# Side-chain replacements in a minibinder against HigB

The binder covers a surface of the mRNA interferase HigB, from an unclassified Pseudovibrio, where strands bearing nonpolar and amide side chains lie beside helices carrying lysine and arginine.

Target sequence: MRVNAKRKLREYGDRIPDAKASLDSWYYEAIHTTWNSQSDIEAKYRHASVLKNGRVVFNIAENRHRLVVSLNYKASIVMIKFIGTQEEYDKINAEDV

Starting binder, 63 residues: SNPFAGFTTKKDVLEMAAFLAELRADIEADAGKDLDDDERRVNRELLRYIPEFAGVKRAFFAQ

All structures here are computed rather than measured, so every outcome is a prediction. Each mutant alters the binder and is compared with the current lead, the best design so far.

## Mutant 1: aspartate 12 to asparagine, methionine 16 to leucine

What do these replacements in helix 1 do?

Result: Predicted affinity is higher, and both are kept. Asn12 still rests against target Lys74 without the salt bridge, while the shorter Leu16 leaves that lysine and only grazes target Asn72 and Ala75. Binder Phe7 gains target Ala75 and Phe19 gains target Ser70, which may compensate.

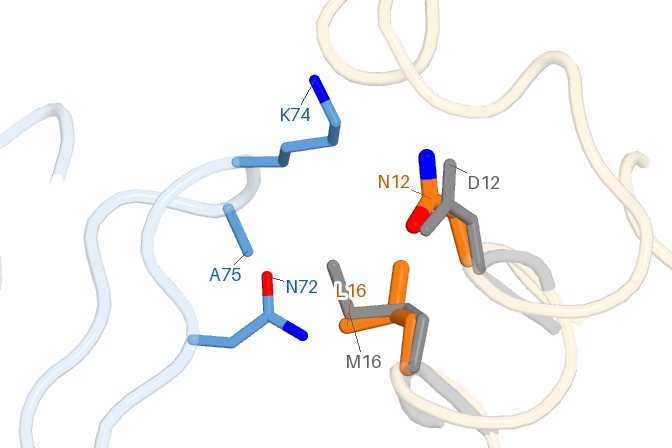
Methionine 16 to leucine and aspartate 12 to asparagine (old side chains gray, new orange), with target Asn72, Lys74 and Ala75 (blue). The close-ups each come from a single predicted structure, whose polar contacts are dashed; the description keeps to bonds found in a majority of the models.

## Mutant 2: glutamate 39 to glutamine

How does a neutral amide fare here in helix 2?

Result: It scores above the current lead and is adopted. The salt bridge to target Arg10 goes, but Gln39 adds packing against target Ala5 and hydrogen-bonds to the backbone of Lys6 as well as Arg7. Backbone bonding may make up for the lost charge.

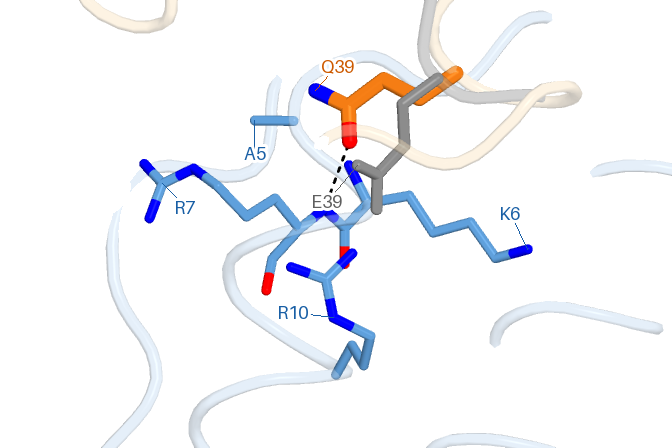
Glutamate 39 to glutamine, with target Ala5, Lys6, Arg7 and Arg10.

## Mutant 3: asparagine 12 to aspartate, aspartate 26 to glutamate

What if helix 1 regains one acid and lengthens another?

Result: The score is about level, so neither is kept. Asp12 recovers its salt bridge to target Lys74, and Glu26 reaches target Lys8 besides Lys81. Such ion pairs may barely repay the cost of shedding water.

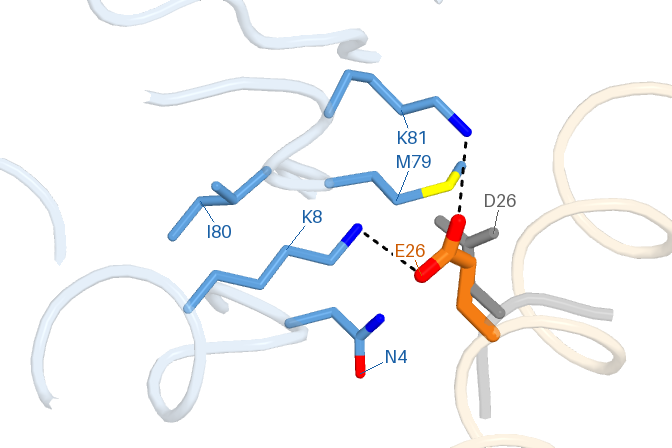
Aspartate 26 to glutamate, with target Lys8 and Lys81.

## Mutant 4: phenylalanine 7 to tryptophan, tyrosine 49 to methionine

What follows from replacing these aromatics?

Result: The pair is computed to be unfavorable and is dropped. In the opening loop, the bulkier Trp7 keeps target Lys74 but loses Ala75, and binder Asn12 parts from that lysine. Met49 meets target Ile77 as tyrosine did, hinting that the cost lies near the loop.

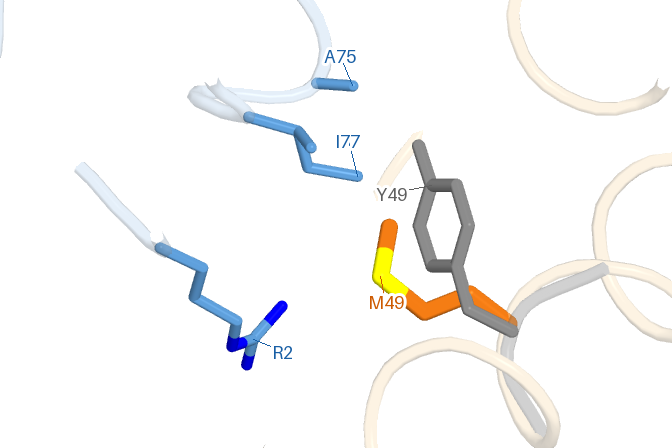
Tyrosine 49 to methionine, with target Arg2, Ala75 and Ile77.

## Mutant 5: phenylalanine 19 to threonine

How does a small polar residue do midway along helix 1?

Result: Predicted affinity is far lower, so Phe19 stays. Its ring spans target Ser70, Leu71, Asn72, Ile77 and Met79. Threonine hydrogen-bonds to Asn72 but loses Ser70 and Leu71, suggesting that broad nonpolar cover matters more on these strands.

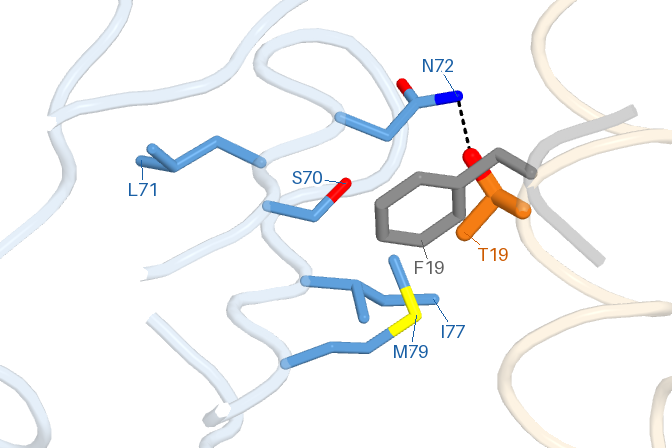
Phenylalanine 19 to threonine, with target Ser70, Leu71, Asn72, Ile77 and Met79.

## Mutant 6: glycine 6 to proline, leucine 23 to isoleucine, aspartate 26 to glutamate, glutamine 39 to aspartate

What comes of altering the opening loop and both helices?

Result: This mutant is superior by the score and becomes the current lead. Pro6 settles against target Lys74 and may stiffen the loop. Ile23 keeps target Asn4 and Met79 but releases Ile77, while Glu26 switches from target Lys81 to Lys8. Asp39 retains the hydrogen bonds to the target backbone. No single replacement can take the credit.

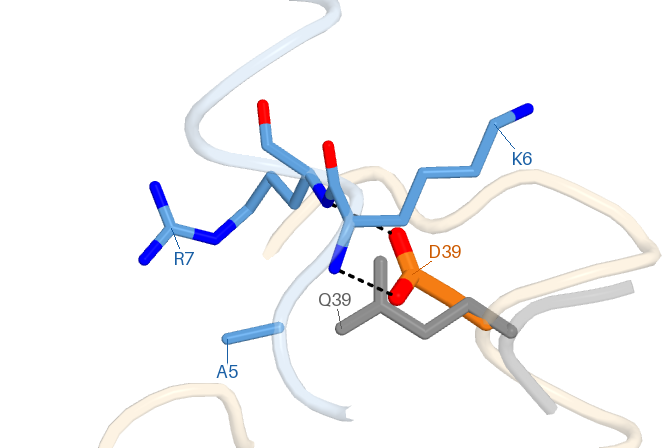
Glutamine 39 to aspartate, with target Ala5, Lys6 and Arg7.

## Mutant 7: isoleucine 23 to leucine, aspartate 39 to glutamate

What if both positions revert to their starting residues?

Result: The reversal is predicted to weaken binding and is set aside. Leu23 regains target Ile77, and Glu39 trades the backbone bond to target Lys6 for a salt bridge with Arg10. These contacts do not readily explain the decline.

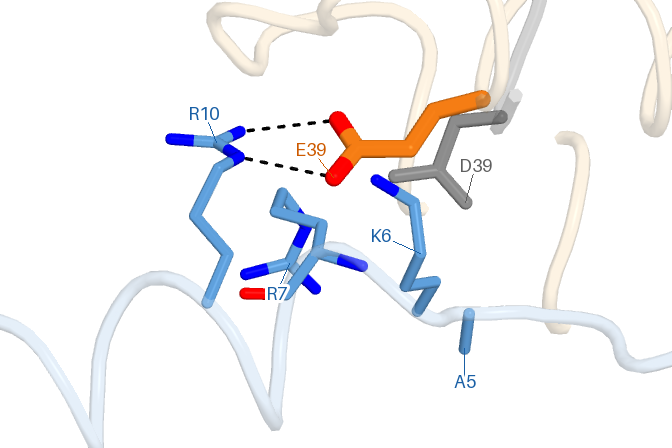
Aspartate 39 to glutamate, with target Lys6, Arg7 and Arg10.

## Mutant 8: aspartate 39 to glutamate, valine 56 to phenylalanine

How does that glutamate fare with a partner in helix 2?

Result: The combination is computed to be favorable, and both carry forward. The longer Glu39 forms salt bridges with target Lys6 and Arg10 while holding the Arg7 backbone. Neither valine nor phenylalanine at 56 touches the target consistently, so any contribution is probably indirect. The contrast with mutant 7 could arise at position 23, 56 or both.

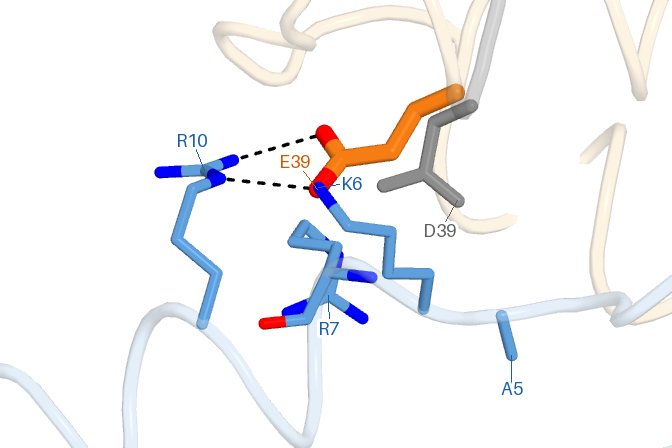
Aspartate 39 to glutamate, with target Ala5, Lys6, Arg7 and Arg10.

## Mutant 9: glutamate 15 to lysine, aspartate 30 to alanine

What happens when helix 1 gives up these acids?

Result: Predicted affinity hardly moves, and the current lead stands. Position 15 only brushes target Asn72 with either charge. Ala30 forfeits the salt bridge to target Arg7, which appears dispensable.

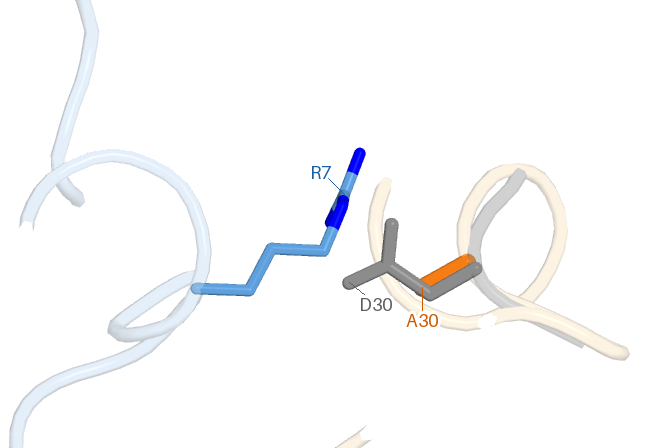
Aspartate 30 to alanine, with target Arg7.

## Mutant 10: aspartate 30 to asparagine, aspartate 38 to glutamine, glutamate 39 to tyrosine, tyrosine 49 to tryptophan

How do amides and large rings compare in the helices?

Result: They score far below the current lead and are discarded. Tyr39 lies against target Asn4, Ala5 and Lys6, without glutamate's salt bridges or backbone bond. Gln38 loses the hydrogen bond to target Tyr27, Asn30 holds target Arg7 by hydrogen bonding alone, and Trp49 leaves target Ile77 for Arg2 and Ala75. Removing so much negative charge beside a basic helix plausibly contributes.

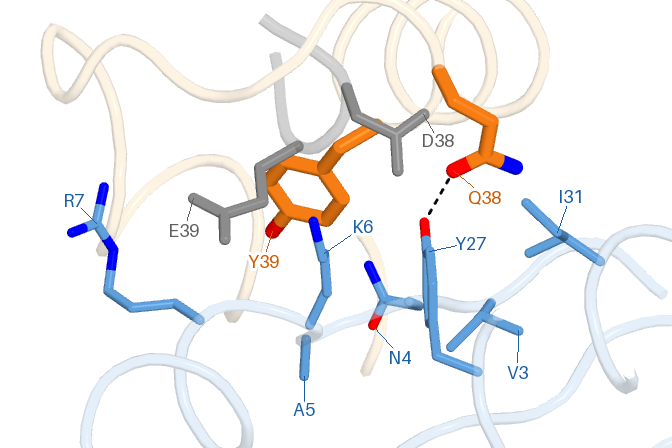
Glutamate 39 to tyrosine and aspartate 38 to glutamine, with target Asn4, Lys6, Arg7 and Tyr27.

## Mutant 11: isoleucine 23 to methionine

What does a more flexible side chain do in helix 1?

Result: The computed effect is neutral, so Ile23 remains. Methionine keeps target Asn4 and exchanges Met79 for Ile77, apparently an even trade between nonpolar neighbors.

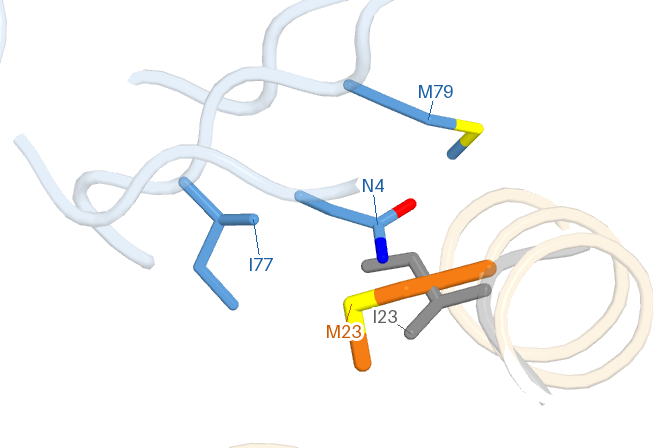
Isoleucine 23 to methionine, with target Asn4, Ile77 and Met79.

## Mutant 12: aspartate 30 to serine

What if a hydroxyl takes this acid's place?

Result: The mutant roughly ties with the current lead and is not adopted. Ser30 loses the salt bridge and scarcely reaches target Arg7. As with alanine, the pairing seems optional.

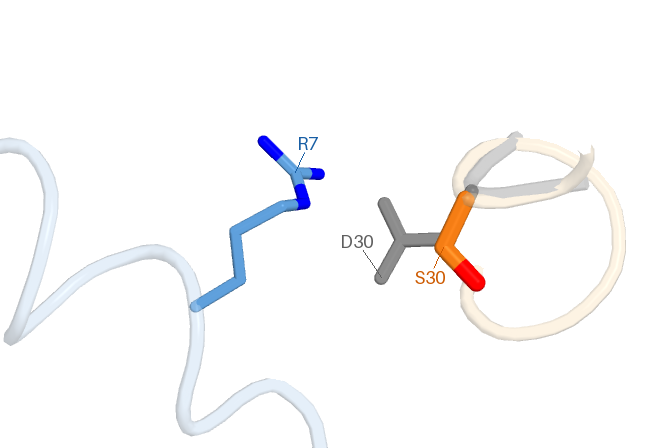
Aspartate 30 to serine, with target Arg7.

## Mutant 13: aspartate 36 to tyrosine

How does a ring fare in the loop between the helices?

Result: Predicted binding is about the same, and Asp36 stays. Tyrosine gives up salt bridges to target Lys6 and Arg10 and leans against Arg10 instead. That packing, with a new bridge from binder Asp38 to target Lys6, may offset the loss.

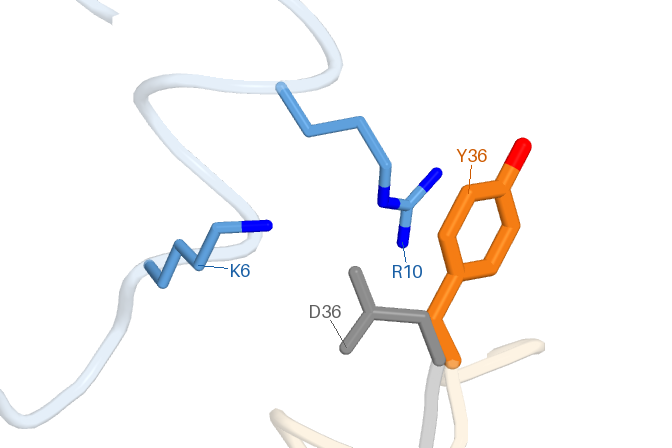
Aspartate 36 to tyrosine, with target Lys6 and Arg10.

## Mutant 14: asparagine 12 to glutamine, glutamate 15 to phenylalanine, leucine 20 to arginine, lysine 33 to arginine

What do larger residues do along helix 1 and the following loop?

Result: The set is far inferior by the score and is dropped. No reliable binding arrangement emerges, so its contacts are unknown. In the current lead, Asn12 meets target Lys74, Lys33 sits by target Arg7, and Glu15 and Leu20 only skim the target. Added positive charge may repel this surface, or Arg20 may disturb the binder's fold.

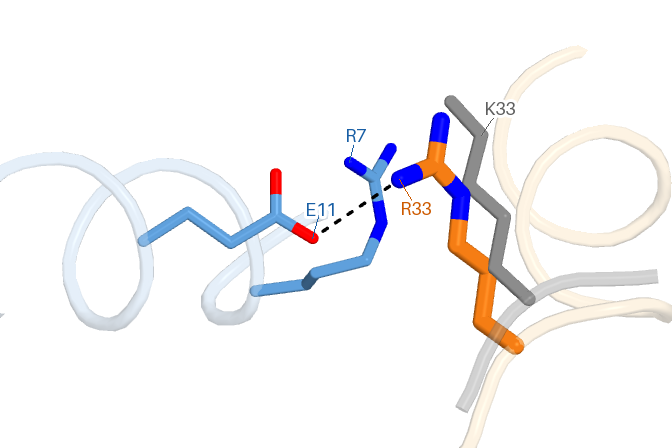
Lysine 33 to arginine, with target Arg7 and Glu11.

## Mutant 15: leucine 16 to isoleucine, phenylalanine 19 to lysine, aspartate 38 to valine, leucine 46 to isoleucine

What comes of a lysine plus beta-branched residues in the helices?

Result: They are predicted to weaken binding greatly, and none is kept. The binder cannot be placed with confidence. Losing the Phe19 ring is a likely cause, given mutant 5. Valine also cannot reproduce Asp38's hydrogen bond to target Tyr27, and Ile46 may fit target Asn4 and Ile77 differently.

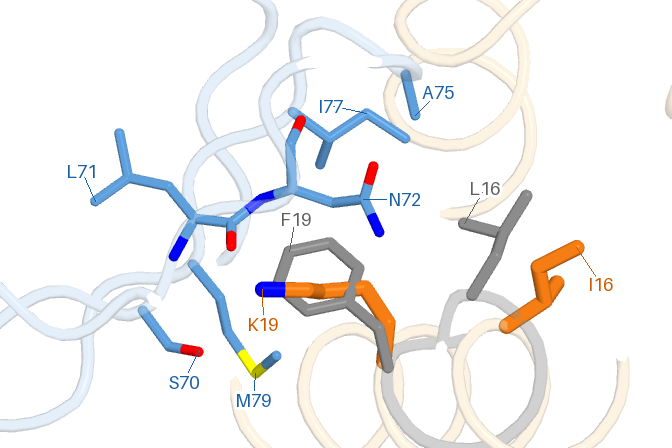
Phenylalanine 19 to lysine and leucine 16 to isoleucine, overlaid on the current lead's pose, with target Asn72, Ala75, Ile77 and Met79.

## Mutant 16: leucine 35 to proline, aspartate 36 to glutamate, leucine 46 to glutamate, tyrosine 49 to leucine

What if the connecting loop and helix 2 change together?

Result: Predicted affinity is much lower, so the current lead holds. The binder shifts, and positions 35 and 36 let go of target Lys6, Arg7 and Arg10. Glu46 pairs with target Arg2, but neither it nor Leu49 covers target Ile77. The new ion pair seems a poor substitute for these losses.

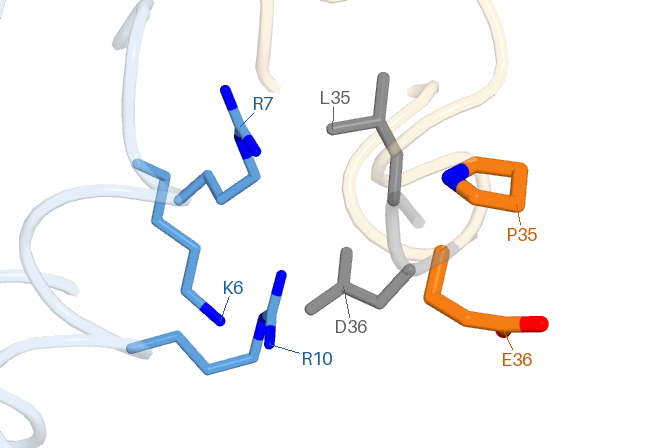
Aspartate 36 to glutamate and leucine 35 to proline, with target Lys6, Arg7 and Arg10.

## Mutant 17: glutamate 26 to aspartate

Does the length of this helix 1 acid matter?

Result: The score is essentially unchanged, and Glu26 is retained. Aspartate keeps the salt bridge to target Lys8, loses Ala5 and Arg7, and hydrogen-bonds to target Asn4. Either acid appears to fit.

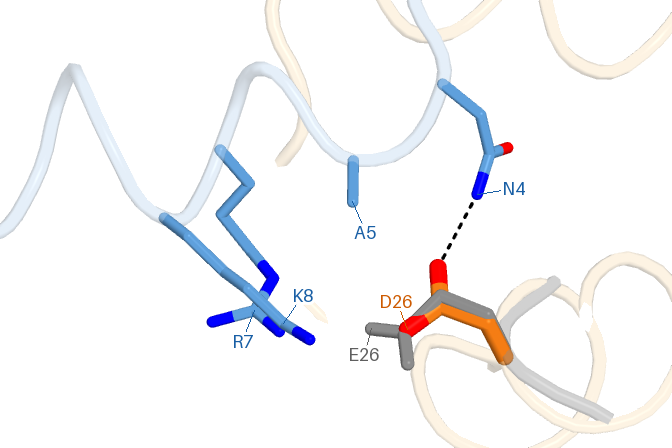
Glutamate 26 to aspartate, with target Asn4, Ala5, Arg7 and Lys8.

## Mutant 18: glutamate 22 to tryptophan, isoleucine 23 to lysine

How do a ring and a base fare side by side in helix 1?

Result: The pair is computed to be strongly unfavorable and is rejected. Its placement on the target is uncertain. Tryptophan cannot keep Glu22's salt bridge to target Lys81, and Lys23 would bring charge to where isoleucine meets target Met79. Either could be responsible.

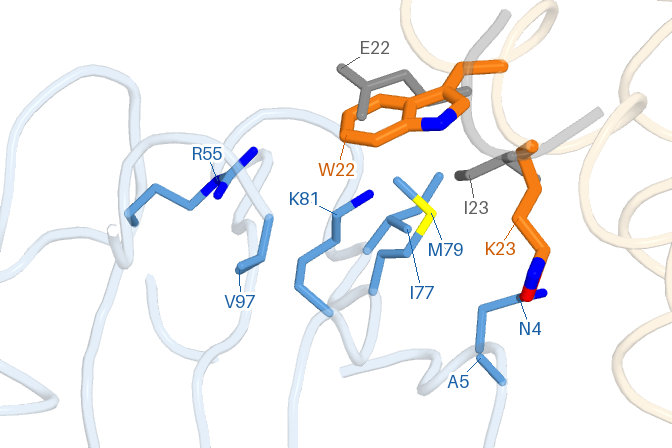
Isoleucine 23 to lysine and glutamate 22 to tryptophan, with target Asn4, Arg55, Met79 and Lys81.

## The overall best design

Mutant 8 is the best design and scores far above the start. It carries Pro6, Asn12, Leu16, Ile23, Glu26 and Phe56, with position 39 back at glutamate.

Final sequence: SNPFAPFTTKKNVLELAAFLAEIRAEIEADAGKDLDDDERRVNRELLRYIPEFAGFKRAFFAQ

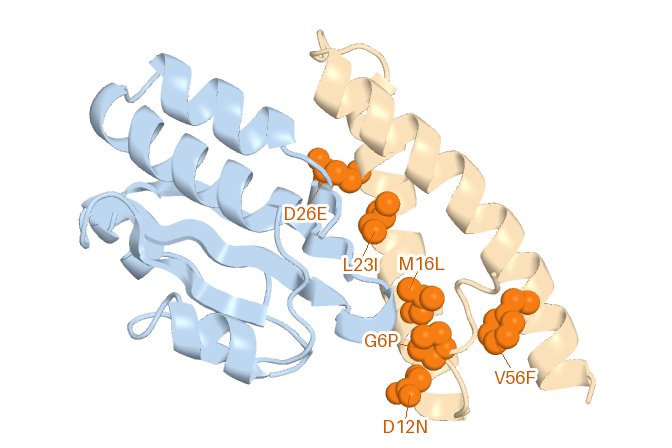
The final complex, target pale blue and binder pale orange, with side chains that differ from the start as orange spheres.

## What this target wants from a binder

The predictions favor nonpolar cover over the target's strands around Ile77 and Met79. Binder Phe19 has the clearest support, with isoleucine or methionine beside it at 23. Leu46, Tyr49 and, near target Lys74, Phe7 also seem worth keeping, though they change only in combinations.

Around that patch, the predictions favor acids facing the target's bases: Glu22, and either acid at 26. Position 39 appears to suit a side chain that hydrogen-bonds to the backbone of target Arg7, as glutamate, glutamine and aspartate all do. Salt bridges from positions 12, 30 and 36 look individually optional.

The predictions argue against shrinking Phe19 to a small polar residue. Combined replacements also suggest avoiding charge at 19, 20, 23 or 46, and avoiding the removal of several acids at once beside the target's basic helix.